Interviewer: The target is a probable chemoreceptor glutamine deamidase, CheD, from Desulfosporosinus, possibly a single domain of it: MNKIIGIGEYAISQNAEDVLKTFALASCVAVTAYSPVLKVAGMIHIALPDPLDREDGKRRPGYYATTGVPLLIKRMGAEFECGIKDLQIKVYGGALSVRADDFFKIGPRNLLAVRDTLASMNLKIMEAQVGGTLSRSIAMDVRTGSISMTTLQINF

The starting minibinder is: MSKKEKEKKQKAFTKQLLKQYGEENAARIVWDLSIQLGLKEFREYVEENFPELKKYFEKLKKR

The predicted pose of the binder on its target:
Amino acid sequence: MNKIIGIGEYAISQNAEDVLKTFALASCVAVTAYSPVLKVAGMIHIALPDPLDREDGKRRPGYYATTGVPLLIKRMGAEFECGIKDLQIKVYGGALSVRADDFFKIGPRNLLAVRDTLASMNLKIMEAQVGGTLSRSIAMDVRTGSISMTTLQINF
Amino acid sequence: MSKKEKEKKQKAFTKQLLKQYGEENAARIVWDLSIQLGLKEFREYVEENFPELKKYFEKLKKR
């Protein structure tokens, strides 16, 4: 079954027939986690580095790198007993804006926050397809943890 | 870029999304990109000119 993950959302699955999908990662960053031992896959679609407001971070923890990445990992551990040492972590997105007036540099800021948060949890990134000027969409096969990626150019 | 040129590109892009992903996923992609890139006018253009996507935008607004 295709499980579509939008901005600030996450999903975890151990169903070998599931595919976790997220689309249109421009400045947003997807973080995937896979346990090859338990065949458990997780995906989160991060929108911003850090909440400005503690209450918003509690209300929408999946929106922010600093709350959303720990949320994904902790839920995989709590729900499926995935050991943190067994998780294969991959990161996608965080593109630079293709628009000339990108004053906020959201993509690079998201990438830095995701990297720092993962490092604080002693998680190494196995693969990264990040930066650049194209948006990315990914599909993660729950059976194998394999990820396919496509790109889209935004020229308007 | 003129408004007319921008809308022509937005139309072509949306048609490609529909062909590749179907209605529901195309609407999700338009929605997510409009947020990430600050392109509210793109979302409004699509809602006005692709009425088959309107029901999906209404679902996304409730989230």

Where do they meet?

Designer: The binder's first two helices provide most of the contact, covering target Ile7, the stretch from Phe23 to Cys28, and the tail around Ile154 and Phe156. All structures and binding outcomes here are model predictions, not measurements.

Interviewer: The first step is Asp32→Asn, in binder helix 2, where the aspartate rests against target Ile7. What happens?

Designer: Predicted affinity is much higher, so this becomes the template, the design we build on. Asn32 keeps the Ile7 contact and hydrogen-bonds to the target backbone at Phe23. Its amide can donate a hydrogen bond, which a charged aspartate cannot, and that probably explains the gain. Binder Leu17 also comes to touch target Leu152.

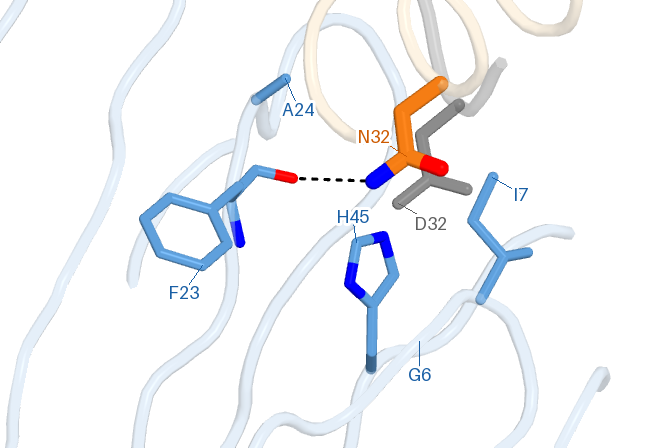
Asp32→Asn near target Ile7 and Phe23, with the old side chain gray, the new one orange and target residues blue. The close-ups each come from a single predicted structure, whose polar contacts are dashed; the description keeps to bonds found in a majority of the models.

Interviewer: Gln36, in the same helix, hydrogen-bonds to the target backbone at Ala24, Ala26, Ser27 and Cys28. What about Gln36→Ala?

Designer: That is expected to reduce affinity sharply. Alanine only touches target Ala24, and binder contacts shift elsewhere too. The glutamine's bonds likely anchor the helix.

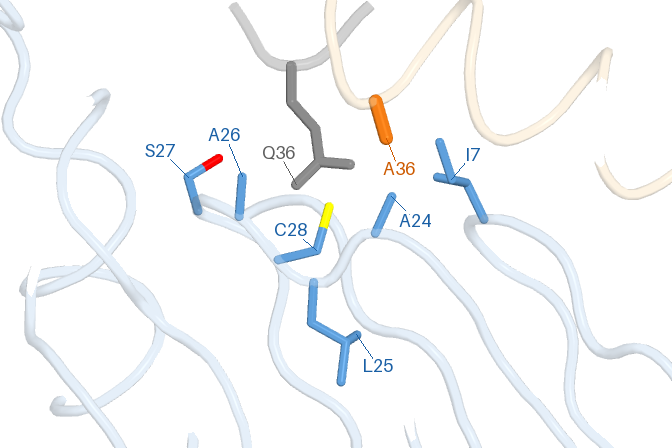
Gln36→Ala beside target Ala24 through Cys28.

Interviewer: And Leu17→Trp, in helix 1, where the leucine meets target Leu152?

Designer: The predicted effect is strongly negative. No reliable binding arrangement emerges, so crowding by the larger ring is only a guess.

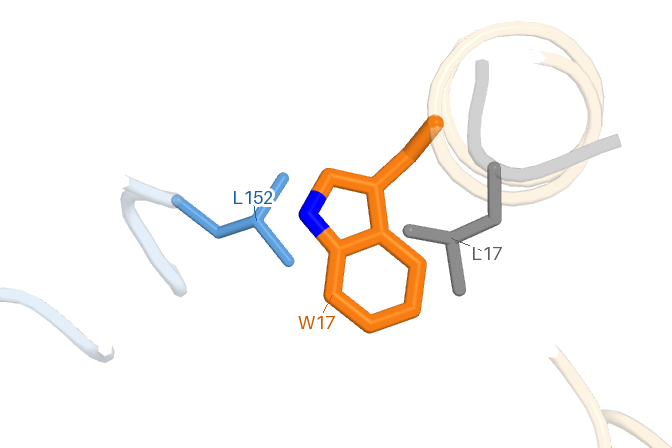
Leu17→Trp overlaid on the earlier design's pose, near target Leu152.

Interviewer: How does Asn32→Val fare, replacing the amide that touches target Ile7 and bonds to the Phe23 backbone?

Designer: It is computed to be very unfavorable. Valine contacts target Ile7 and Ala24 but cannot form the hydrogen bond, and hydrophobic contact apparently does not compensate.

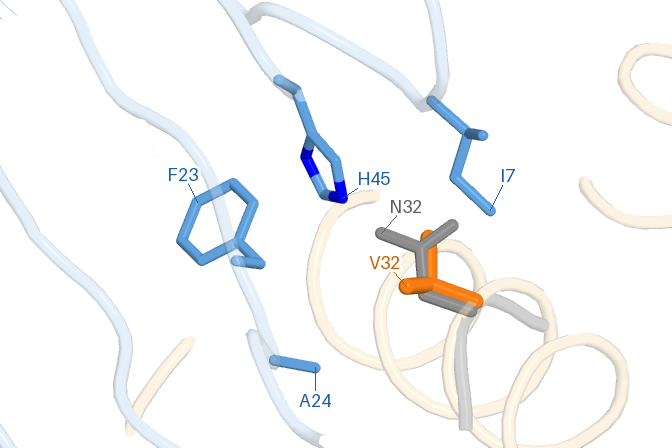
Asn32→Val among target Ile7, Phe23 and Ala24.

Interviewer: Gln36→Leu puts a similarly sized side chain where glutamine bonds to the target backbone. What results?

Designer: Predicted affinity is far lower, and the binder's placement is uncertain. With alanine also faring poorly, the position seems to need the polar amide, not just bulk.

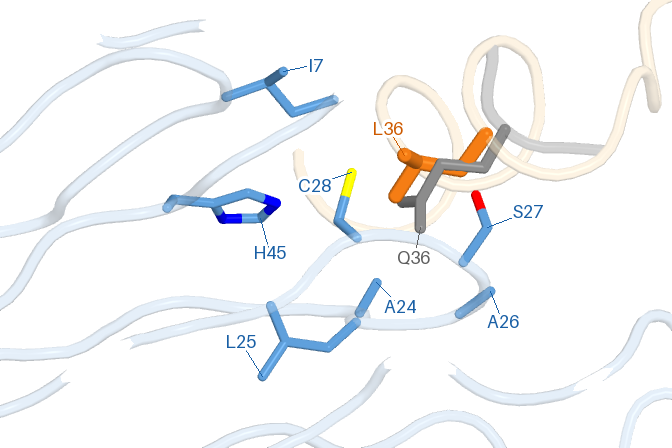
Gln36→Leu overlaid on the earlier design's pose, beside target Ala24 through Cys28.

Interviewer: Suppose Gln36→Leu comes with Asn25→Gln, changing both that backbone-bonding residue and a helix 2 neighbor of target Phe23?

Designer: The pair is expected to reduce affinity greatly, again without a dependable pose. Leu36 does that alone, so we learn little about Gln25.

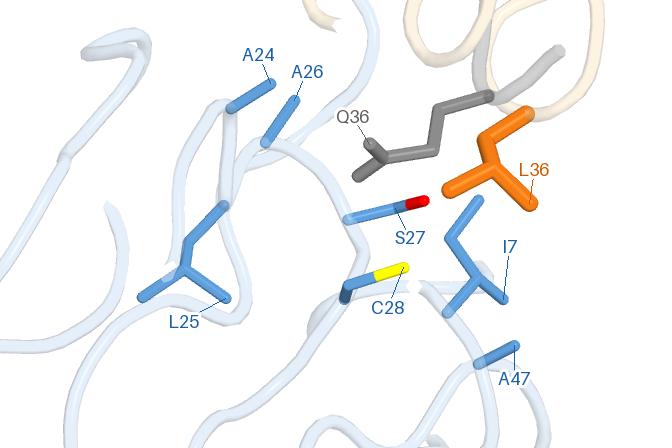
Gln36→Leu in the double variant, near target Ala24 through Cys28.

Interviewer: Lys9, in helix 1, lies along target Asn155 and Phe156. What does Lys9→Val do?

Designer: Its predicted effect is large and negative. Valine retains Phe156 but loses Asn155. It may be too short, and its branching also suits helices poorly.

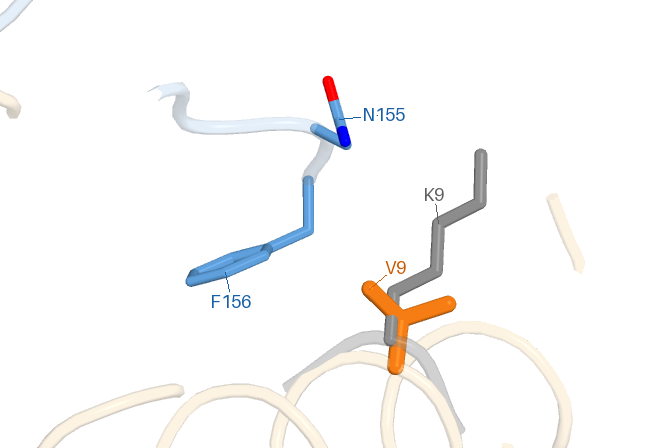
Lys9→Val beside target Asn155 and Phe156.

Interviewer: Next are Leu17→Tyr and Asn32→Ile together, altering the binder's contacts with target Leu152 and with Ile7 and Phe23.

Designer: They are computed to be highly unfavorable, and no trustworthy complex forms. The blame cannot be divided, though each resembles an earlier costly substitution: a large ring at 17, a nonpolar side chain at 32.

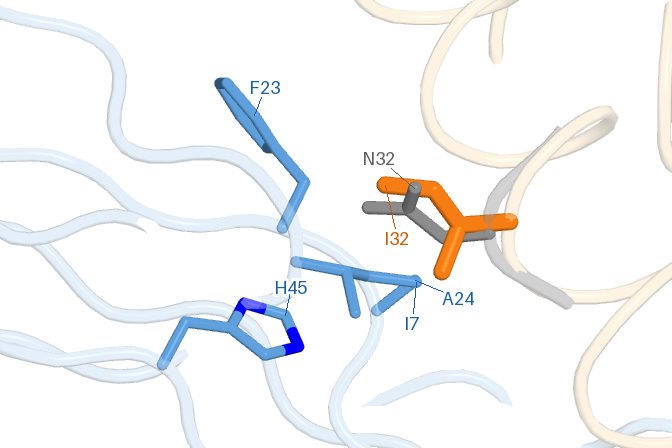
Asn32→Ile overlaid on the earlier design's pose, near target Ile7 and Phe23.

Interviewer: The template's Tyr21, in helix 1, leans on target Phe23 and hydrogen-bonds to Thr150. What about Tyr21→Ile?

Designer: Predicted affinity is much lower. Isoleucine makes no consistent contact with the target, presumably because it lacks the ring's reach and the hydroxyl.

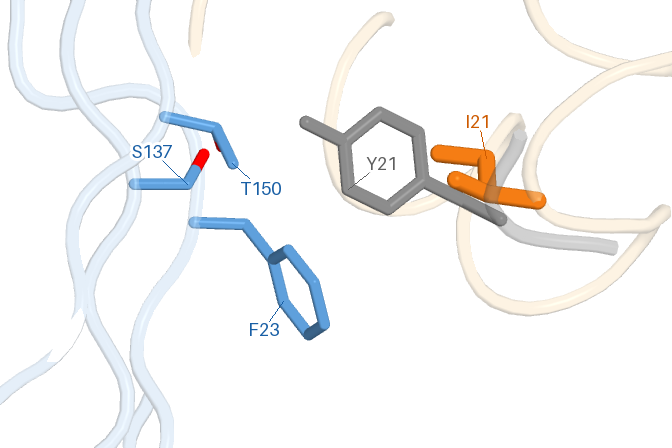
Tyr21→Ile near target Phe23 and Thr150.

Interviewer: And Asn25→Glu, where the asparagine sits against target Phe23?

Designer: It is expected to enhance affinity, and it joins the template. Glu25 keeps the Phe23 contact and forms a salt bridge with target Lys21, so complementary charge is the likely benefit. Binder Glu24 also picks up target Ile4, and binder Ile29 reaches Leu152.

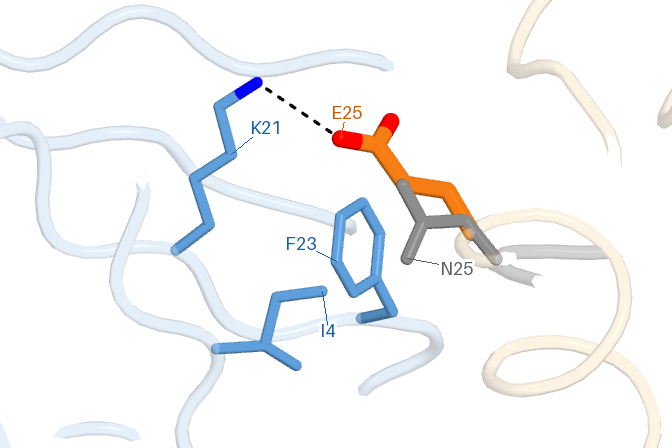
Asn25→Glu near target Ile4, Lys21 and Phe23.

Interviewer: Tyr21→Gln offers a polar group in place of the tyrosine that engages target Phe23 and Thr150. How does it compare?

Designer: The predicted effect is strongly negative. Glutamine only grazes Phe23, and the Thr150 bond disappears. Polarity alone seems insufficient.

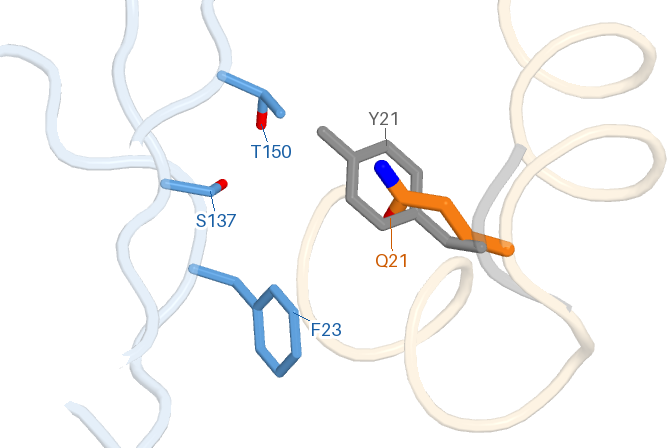
Tyr21→Gln near target Phe23 and Thr150.

Interviewer: What of Tyr21→Asn, a shorter amide facing those same target residues?

Designer: That too is computed to be very unfavorable. Asn21 has no stable partner on the target, and binder Glu25 loses its salt bridge. All three replacements suggest that tyrosine's long aromatic side chain helps seat this region.

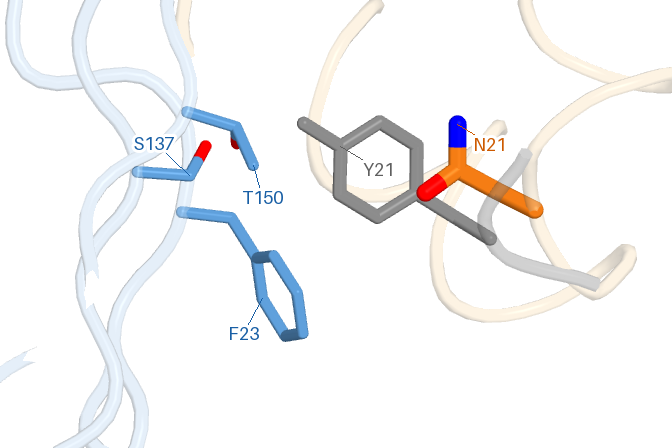
Tyr21→Asn near target Phe23 and Thr150.

Interviewer: Asn32→Ser puts a small hydroxyl side chain where asparagine meets target Ile7 and the Phe23 backbone. What happens?

Designer: Predicted affinity is lower, though the drop is milder than with valine. Serine bonds to the target backbone at Phe23 and Ala24 but loses Ile7. Asparagine probably suits the spot because it supplies both bonding and packing.

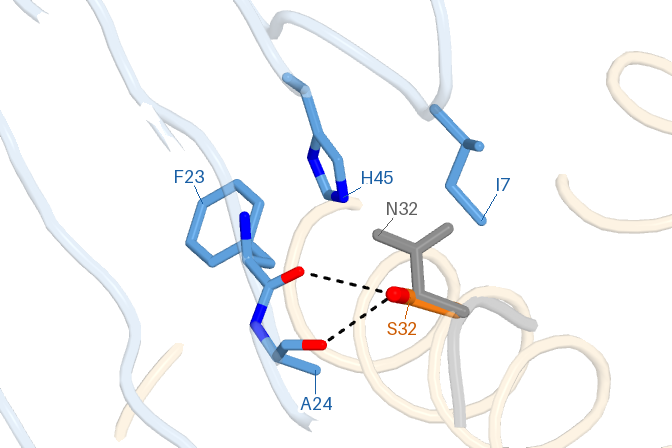
Asn32→Ser among target Ile7, Phe23 and Ala24.

Interviewer: Now Gln10→Tyr with Arg28→Trp. In the template, Gln10 on helix 1 touches target Phe156, and Arg28 on helix 2 lies over target Ile4 and Phe23.

Designer: Together they are expected to enhance affinity, and both enter the template. Tyr10 stays against Phe156, while Trp28 covers Ile4, Phe23 and now Gly6. Binder Lys9 gains a bond to the target's Asn155 backbone, and binder Tyr21 and Leu39 reach Leu152 and Phe156, respectively. Broad rings plausibly suit these nonpolar patches, but neither substitution can be credited separately.

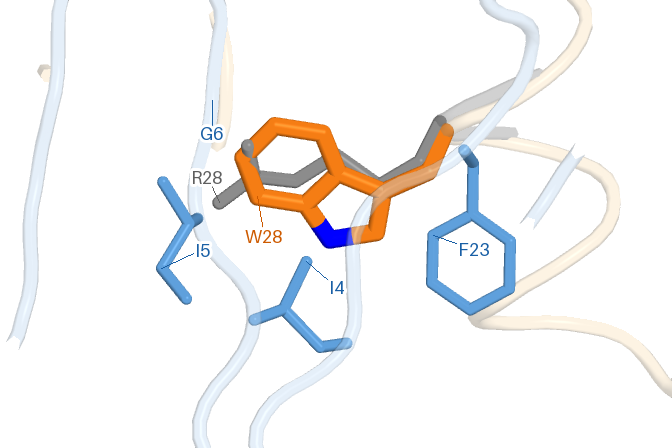
Arg28→Trp near target Ile4, Gly6 and Phe23.

Interviewer: Gln20, in helix 1, just brushes target Thr150 and Leu152. What does Gln20→Lys do?

Designer: Predicted affinity is essentially unchanged, so the template keeps glutamine. Lysine rests on Thr150 and bonds to the target backbone at Thr151. Why that brings no gain is unclear from the contacts.

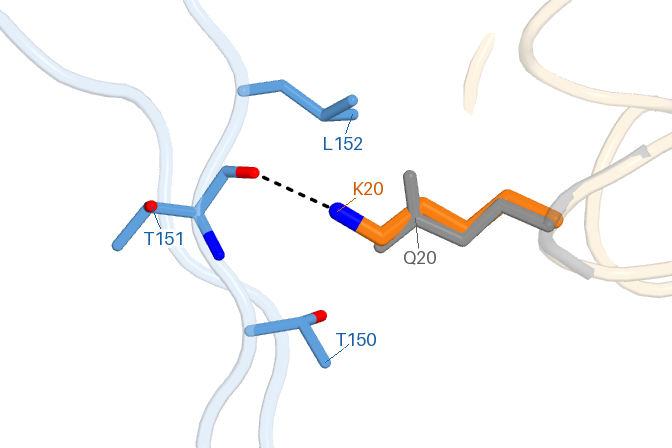
Gln20→Lys beside target Thr150, Thr151 and Leu152.

Interviewer: And Tyr10→Trp, enlarging the ring against target Phe156?

Designer: The predicted effect is about neutral, and tyrosine stays. Tryptophan meets the same Phe156, so its extra area seems to add little.

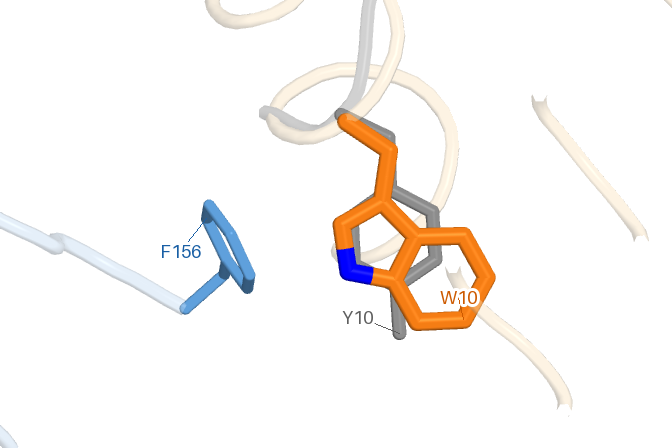
Tyr10→Trp beside target Phe156.

Interviewer: Which design comes out best overall?

Designer: The one carrying Gln10→Tyr, Asn25→Glu, Arg28→Trp and Asp32→Asn. Its predicted affinity is far higher than the starting design's, and its interface is modelled with confidence: MSKKEKEKKYKAFTKQLLKQYGEEEAAWIVWNLSIQLGLKEFREYVEENFPELKKYFEKLKKR

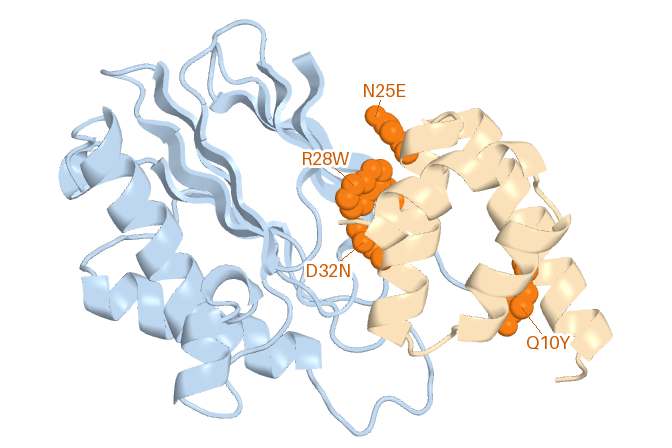
The final complex, with the target pale blue, the binder pale orange and side chains that differ from the start as orange spheres.

Interviewer: What does this target want from a binder?

Designer: The predictions favor amides at binder positions 32 and 36, with asparagine and glutamine bonding to the target backbone between Phe23 and Cys28. They favor tyrosine at 21 against target Phe23 and Thr150, glutamate at 25 opposite target Lys21, leucine at 17 against target Leu152, and the long lysine at 9 along the target's tail. Aromatics at 10 and 28 are favored as a pair, with either tyrosine or tryptophan serving at 10. Binder Phe13, Ile29 and Leu33 supply further hydrophobic contact, though they go untested.

The predictions argue against nonpolar replacements for either amide, aspartate or serine at 32, smaller nonaromatic residues at 21, tryptophan at 17 and valine at 9.